# Tuning a nanobody against a metal-dependent hydrolase

The starting design is a nanobody that rests its CDR2 loop and neighbouring framework against a mostly helical patch of its target, a metal-dependent hydrolase from unclassified Elusimicrobiota.

Target: MAACITPKRVNVKPAEAEVKFQRLVSAWAKKIHAEPSRIRFQKMTKKWASCSTAGQITFNTALFAKSRKFQEAVVVHELVHLLVPNHGKLFRSIFLSFVPVGEKIFKGVSC

Starting nanobody: EVQLVESGGGLVQAGGSLRLSCVASGISKSLDNVAWYRQPPGNERDWVATIINGLTLYADSVKGRFTVSRDNAKNTLYLQMNSLEPEDTATYYCWDINKKIWGQGTLVTVSS

A model of the two together, with the target as the first chain:
């Protein structure tokens, strides 16, 4: 019966996952031309990320276990907040230009 | 220290064309990330078109009729408006996305 235990998913260690995620953020920041003032990682219960008015972006550590496409959508979403206020149409148009399926990616997704 | 001035508005018949200009002046007058907005009478400002980081984006209501362009040597943003309809009647504003500065606007009236 011990052999019936579902194997624990092998995750990259938190420090390695953080470095890999930071590289993803840096690559997108260059592509979008939007540089955060600071990047932090924190376990969150209600959000995937947040962006302060000063340009600090905090990413939920739960993102490390999500697909690359989900991670990219969250990263781009937060980086676009550095460019424009959330005015709806402009924000949405910029976001979808980089992540064409971004709204579909976010719809119905939960941990 | 930077100022945006729109021009080229006026009265035009439906089906007509108009070209708007937005000229940046002042100390930091480059136009990199820019947008056109419009405010119909009695309504809120609504996004029209944007140039941002090499992308050119349009609101669905103007796709195929309006063209945004930029002349960096002249620090000027343009909006070419074709096949104008009465619903395009509005005050048109340019907006510098990076500097968060609005122009004063230019009125476009499209008569039927």
């Amino acid at each position: 019966m011990a052999a019936c235990i579902t194997p624990k998913r092998v995750n990259v260690k938190p420090a390695e996952a953080e470095v890999k995620f930071q590289r993803l953020v840096s690559a997108w920041a260059k592509k979008i031309h939007a540089e955060p003032s600071r990047i932090r990682f924190q376990k969150m219960t209600k959000k995937w990320a947040s962006c302060s008015t000063a340009g600090q972006i905090t990413f939920n550590t739960a993102l490390f276990a999500k697909s690359r496409k989900f991670q990219e959508a969250v990263v781009v979403h937060e980086l676009v907040h550095l460019l424009v206020p959330n005015h709806g149409k402009l924000f949405r148009s910029i976001f979808l230009s980089f992540v064409p399926v971004g709204e579909k990616i976010f719809k119905g997704v939960s941990c | 220290e930077v100022q945006l001035v729109e021009s080229g508005g006026g009265l035009v018949q439906a089906g007509g064309s108009l070209r708007l200009s937005c000229v940046a002046s002042g100390i930091s007058k480059s136009l990199d990330n820019v947008a056109w907005y419009r405010q119909p009478p009695g309504n809120e400002r609504d996004w029209v078109a944007t140039i941002i980081n090499g992308l050119t984006l349009y609101a669905d209501s103007v796709k195929g009729r309006f063209t945004v362009s930029r002349d960096n040597a002249k620090n000027t943003l343009y909006l070419q408006m074709n096949s104008l309809e009465p619903e395009d009647t509005a005050t048109y504003y340019c907006w510098d996305i990076n500097k968060k500065i609005w122009g004063q606007g230019t009125l476009v009236t499209v008569s039927s």

Numbering runs sequentially along each chain, without an antibody scheme. The binder's W47 covers target K89, L90 and S93, and its D46 forms a salt bridge with that lysine. In CDR2, T50, I52, L55 and L57 spread over the target's L83, L90, S93, I94 and F98, while binder N53 reaches target I32 and H33. These structures and all effects on binding are a prediction model's best guesses, presumably sensible but never measured.

## CDR2 and the surrounding loops

Round 1 tries L57I, and computed binding goes down. The leucine lies against target S93 and I94, and with isoleucine the model cannot place the binder confidently. Branching nearer the backbone may fit this helix surface less well.

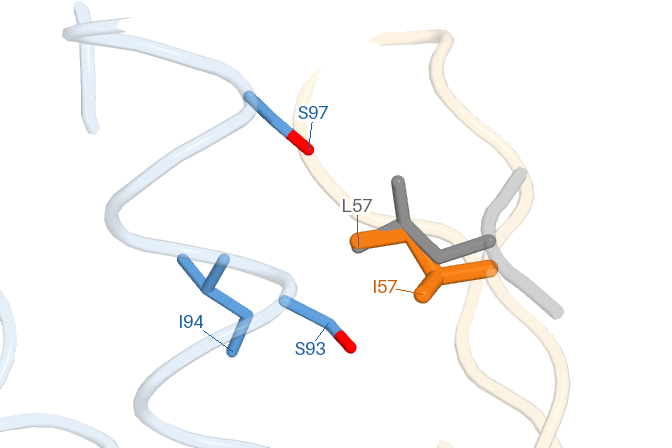
L57I beside target S93, I94 and S97, with the old side chain gray, the new one orange and the target's residues blue. The close-ups each come from a single predicted structure, whose polar contacts are dashed; only those that persist from model to model count as bonds in the text.

Round 2 makes K100R in CDR3, giving a poorer predicted binder. The lysine has no steady target contact and the variant has no reliable pose, so contacts do not explain the loss.

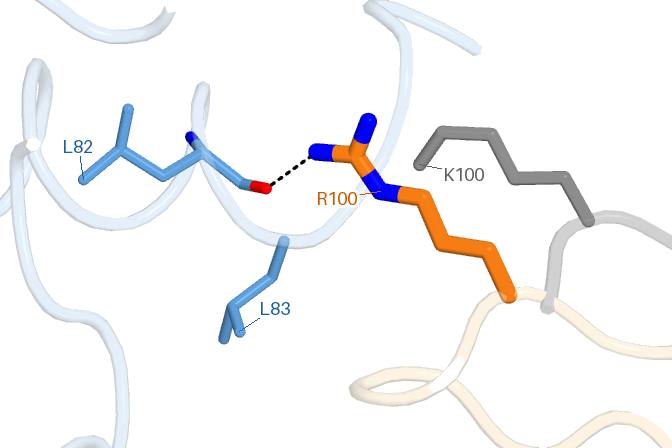
K100R with target L82 and L83.

Round 3 combines T50I, N53M, L55A and K100W, and the predicted effect is negative. Originally, T50 touches target L90, N53 hydrogen-bonds to the backbone of target I32, and L55 meets target F98. Methionine cannot keep that bond and alanine has little reach, but the pose is uncertain and no one swap can be blamed.

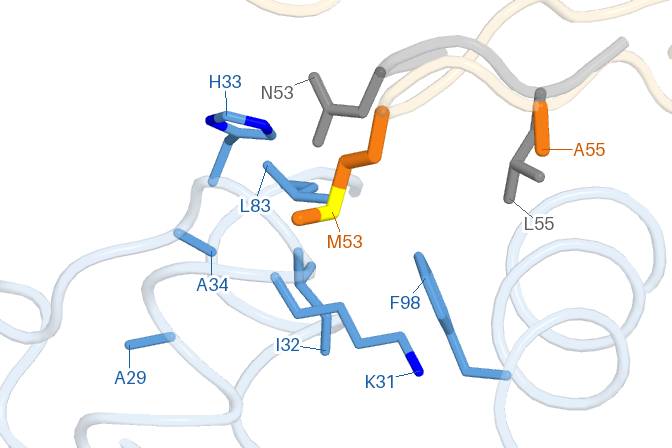
N53M and L55A laid onto the earlier pose, near target I32, H33, L83 and F98.

Round 4, L57N, is expected to reduce affinity. No convincing pose emerges. A polar amide is probably a poor substitute for leucine against the greasy side chain of target I94.

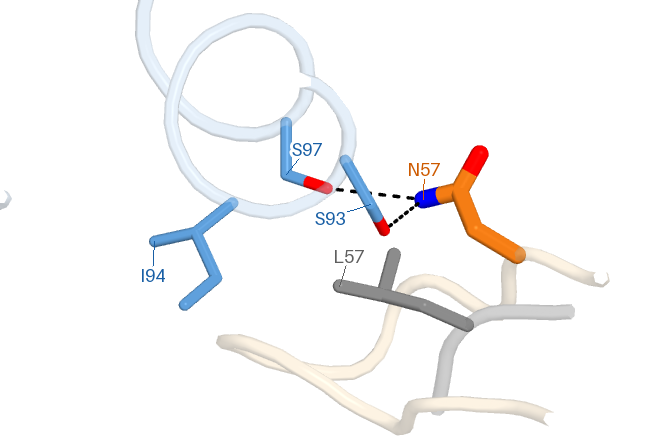
L57N with target S93, I94 and S97.

Round 5 tests L55W, which is less likely to bind, by the model. Leucine's contact with target F98 gives way to an uncertain placement, perhaps because tryptophan's double ring is too bulky here.

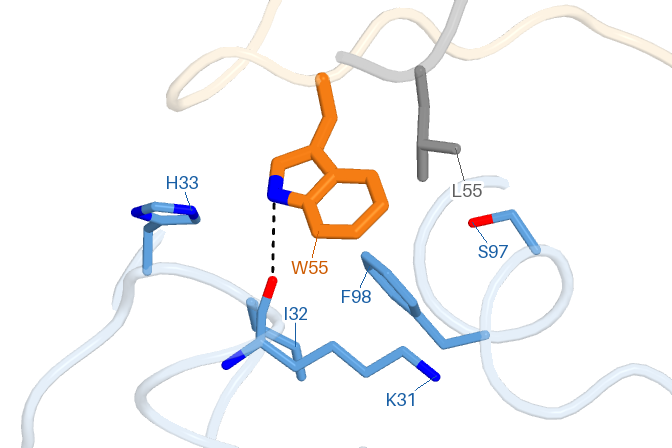
L55W with target K31, I32, H33, S97 and F98.

Round 6 changes CDR1 with S28G, K29R and V34A, and computed binding falls. None of the original residues steadily touches the target, so the contacts leave the loss of a clear pose unexplained.

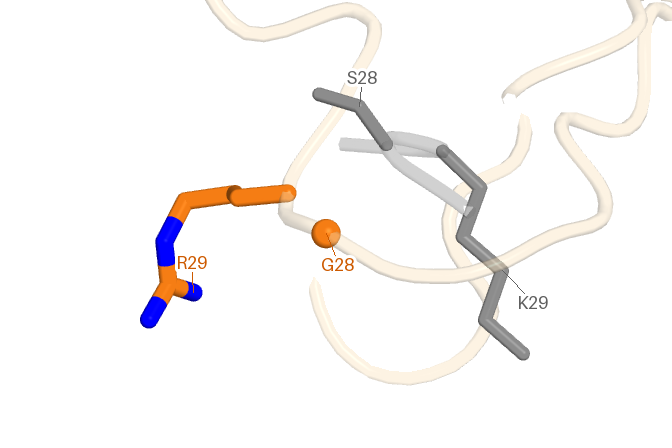
S28G and K29R, with no target residue close enough to draw.

Round 7 tries L55F and yields a poorer predicted binder. Phenylalanine could in principle stack with target F98, but the model finds no dependable pose. As with tryptophan, a rigid ring seems to fit less well than leucine.

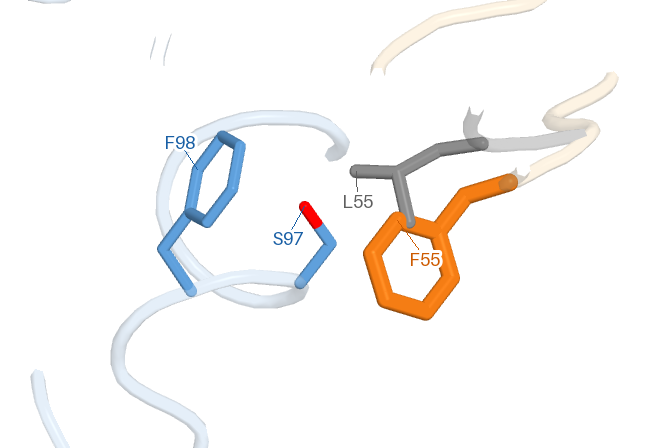
L55F with target S97 and F98.

## The loops around target H33 and L83

Round 8 applies S30N, D32I and L55V to the still unchanged starting design, and the set is expected to enhance affinity. It becomes the working design. Neither CDR1 position has a steady contact before or after, and V55 only grazes target S97 where leucine met F98.

The pose shifts, however. Binder N33 and N98 gain hydrogen bonds to the backbones of target I32 and H33 respectively, and binder I97 settles against target L83, while D46 loses its packing against target K89. Bringing CDR1 and CDR3 into play may explain the gain, though no single swap can take credit.

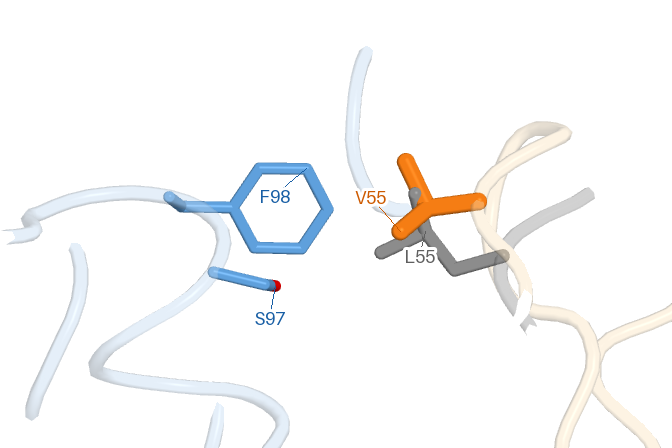
L55V with target S97 and F98.

Round 9 makes N98L in CDR3, and computed binding drops sharply. Leucine's side chain cannot replace asparagine's hydrogen bond to the backbone of target H33, and the pose becomes uncertain. A purely greasy residue may be unwelcome at this polar spot.

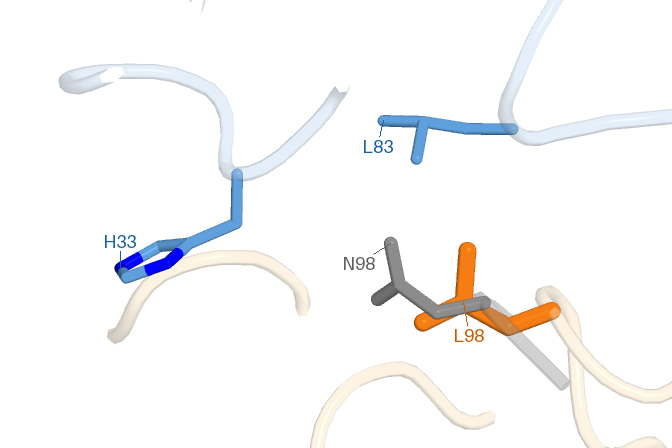
N98L with target H33 and L83.

Round 10 introduces G54E in CDR2, and the predicted effect is positive, so the swap stays. Neither residue holds a steady target contact, leaving the gain unexplained.

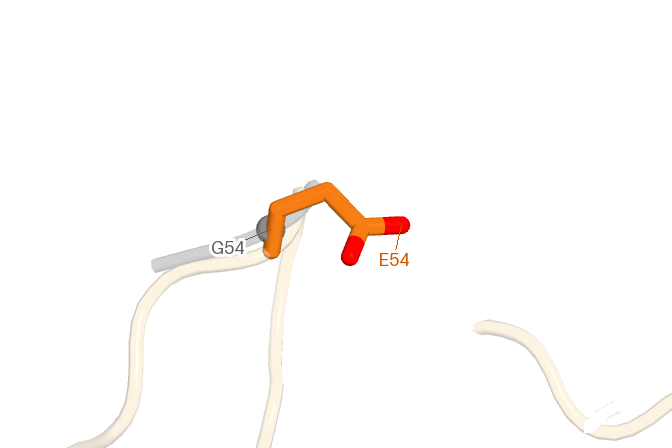
G54E, with no target residue near enough to draw.

Round 11 tries I97L in CDR3, giving a better predicted binder and a new working design. Both isomers lie against target L83. Leucine presumably offers the same hydrophobic chemistry in a better-fitting shape.

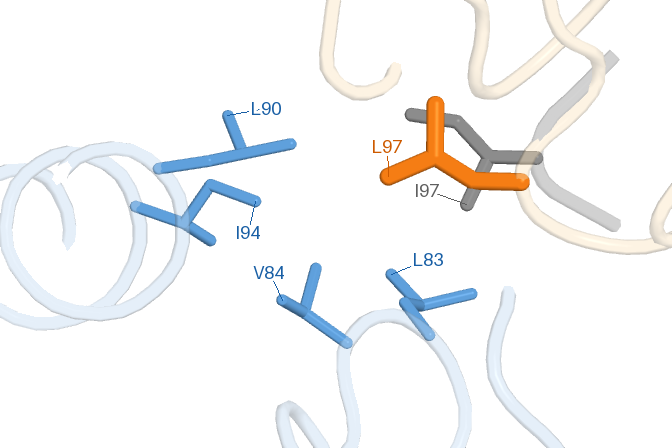
I97L with target L83, V84, L90 and I94.

Round 12 bundles V34A, E54G, N98R and K99R, and the result is far less likely to bind, by the model. Of the replaced residues, only N98 has a steady contact, its bond to the backbone of target H33. The set also undoes round 10's favorable swap, but without a trustworthy pose the causes stay tangled.

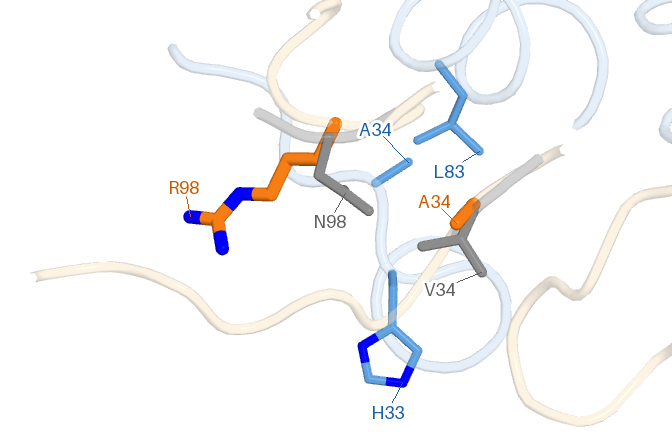
N98R and V34A with target H33, A34 and L83.

Round 13 tests N33V in CDR1, which is expected to reduce affinity. Asparagine's hydrogen bonds to the backbones of target I32 and H33 are exchanged for nonpolar contact with target H33 and L83. The binder also loses D46's salt bridge to target K89 and L57's contact with target S97. In this setting, the new packing apparently does not cover those losses.

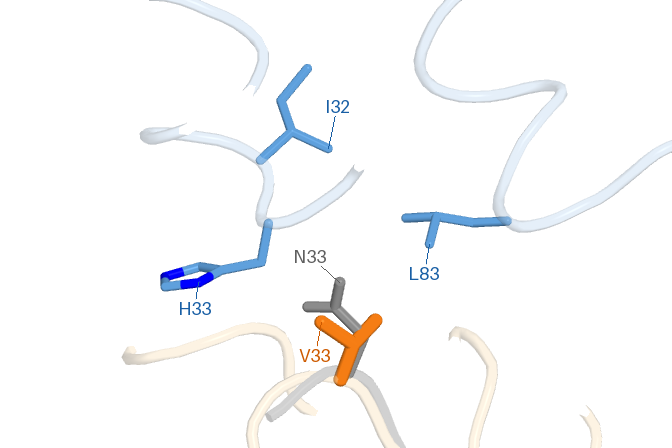
N33V with target I32, H33 and L83.

## Along the target helix from K89 to F98

Round 14 combines N53R, L57W and L97F, with a strongly negative predicted effect. R53 hydrogen-bonds to the backbone of target K31, where asparagine bonded to target H33. W57 keeps leucine's partners, F97 reaches target V84 as well as L83, and binder I52 also picks up target L83.

Meanwhile, W47 comes away from target K89 and S93, and D46 loses its salt bridge. The larger side chains may together lever the framework off the helix.

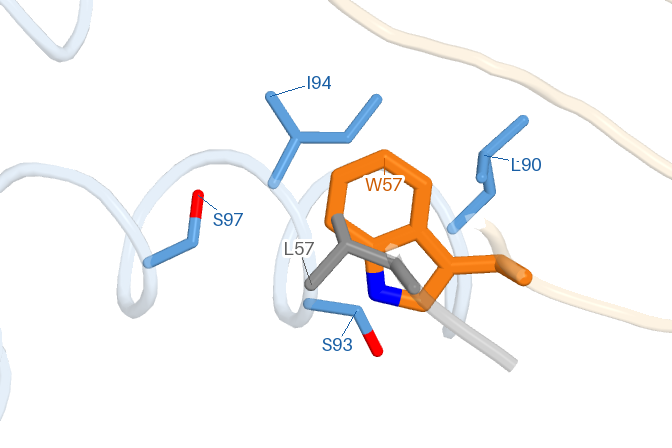
L57W with target L90, S93, I94 and S97.

Round 15 tries V55L, and computed binding is about unchanged, so the working design keeps valine. Leucine brushes target F98 as well as S97, while binder L57 loses touch with that serine. Either aliphatic side chain seems acceptable.

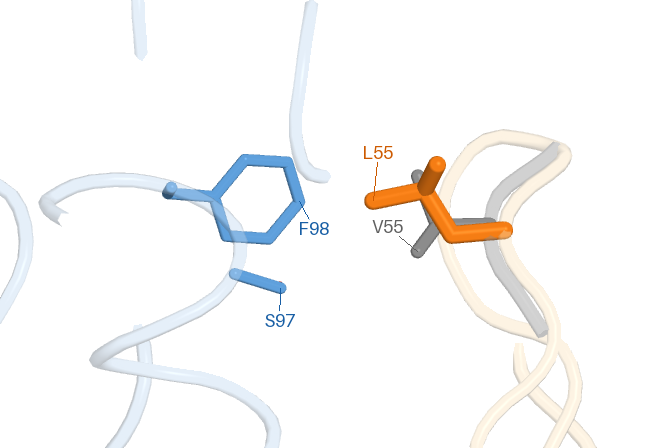
V55L with target S97 and F98.

Round 16 makes L97E, producing a poorer predicted binder. The nanobody adopts a different pose, in which glutamate lies against target L90 and hydrogen-bonds to its backbone. A charged group probably does not suit leucine's former place beside target L83.

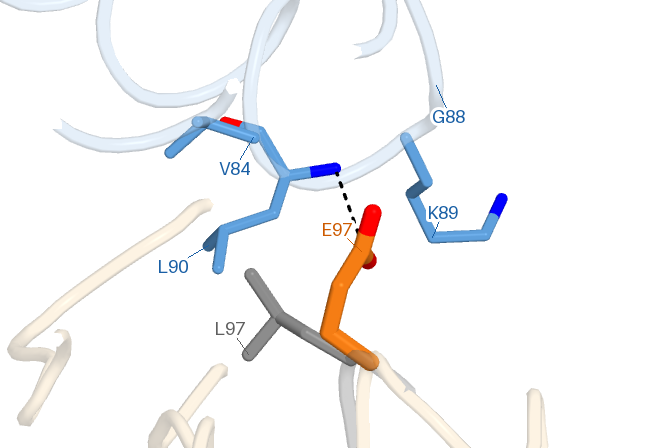
L97E with the old binder laid onto the new pose, near target V84, G88, K89 and L90.

## Across the three loops

Round 17 brings together N33L, V55A and L97I, and computed binding goes down steeply. No credible pose remains. The set removes the amide that bonds to the backbone of target I32 and H33, shortens the side chain near target S97 and reverses round 11. Any of these could contribute.

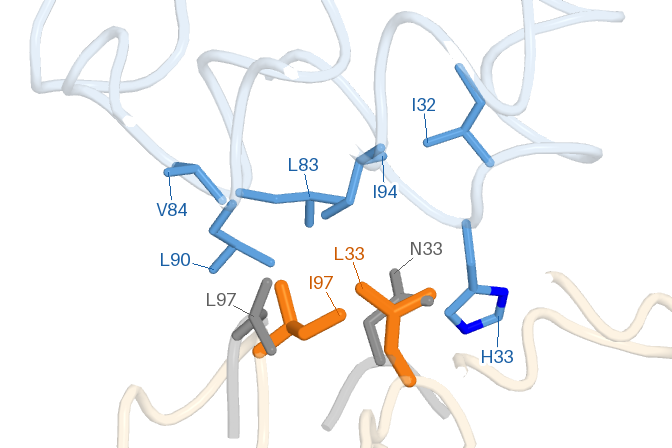
N33L and L97I with target I32, H33, L83, V84, L90 and I94.

Round 18 brings together K29A, N33V, V55L and N98R, and computed binding goes up, so all are kept. Binder position 29 still has no steady contact. V33 trades backbone hydrogen bonds for packing against target H33 and L83, and R98 only skims those two residues, giving up asparagine's bond. L55 rests on target S97 and F98, as binder L57 loses the former and I52 the latter.

On their own, N33V was unfavorable and V55L neutral, so the gain may come from the other swaps or from the combination. The contacts do not settle which.

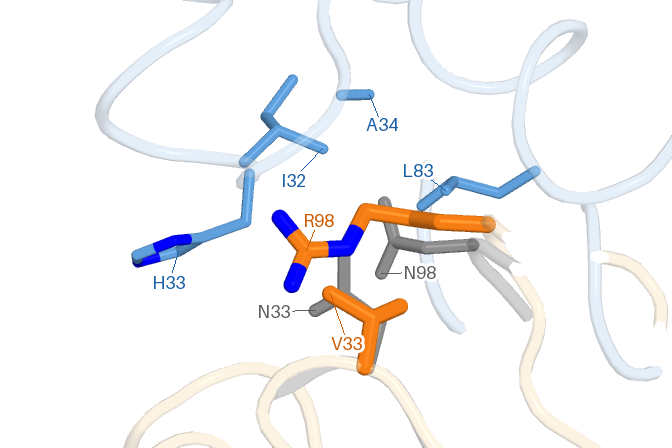
N33V and N98R with target I32, H33, A34 and L83.

## The whole interface

Round 18 gives the best design overall, a far better predicted binder than the start, with a confidently modelled interface. It carries K29A, S30N, D32I, N33V, G54E, I97L and N98R.

Final nanobody: EVQLVESGGGLVQAGGSLRLSCVASGISANLIVVAWYRQPPGNERDWVATIINELTLYADSVKGRFTVSRDNAKNTLYLQMNSLEPEDTATYYCWDLRKKIWGQGTLVTVSS

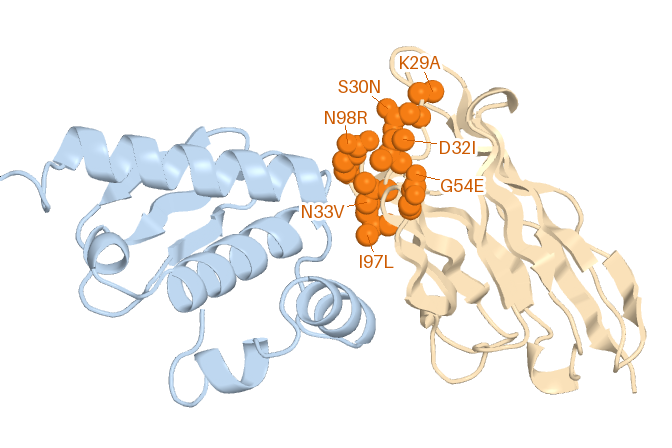
The final complex, with the target pale blue, the binder pale orange and side chains that differ from the start as orange spheres.

The predictions favor a largely hydrophobic binder face along the target helix: W47 over target K89, L90 and S93, T50 on target L90, I52 on target I94, and L57 on target S93 and I94. Position 57 prefers leucine to isoleucine or asparagine. Position 55, beside target S97 and F98, accepts leucine or valine but fares worse with aromatic rings.

Beyond that helix, the binder's I32, V33 and N53 gather around target H33, and its V33 and L97 meet target L83. Position 97 does better with leucine than with isoleucine or glutamate. Binder K100 ends up hydrogen-bonded to the backbone of target L82 and L83, and arginine was unfavorable there in the starting design. E54 is worth keeping despite having no steady contact.

Overall, the predictions favor medium-sized aliphatic side chains on this target's greasy patches. They argue against charge at binder position 97, leucine at 98, and enlarging several contact residues at once.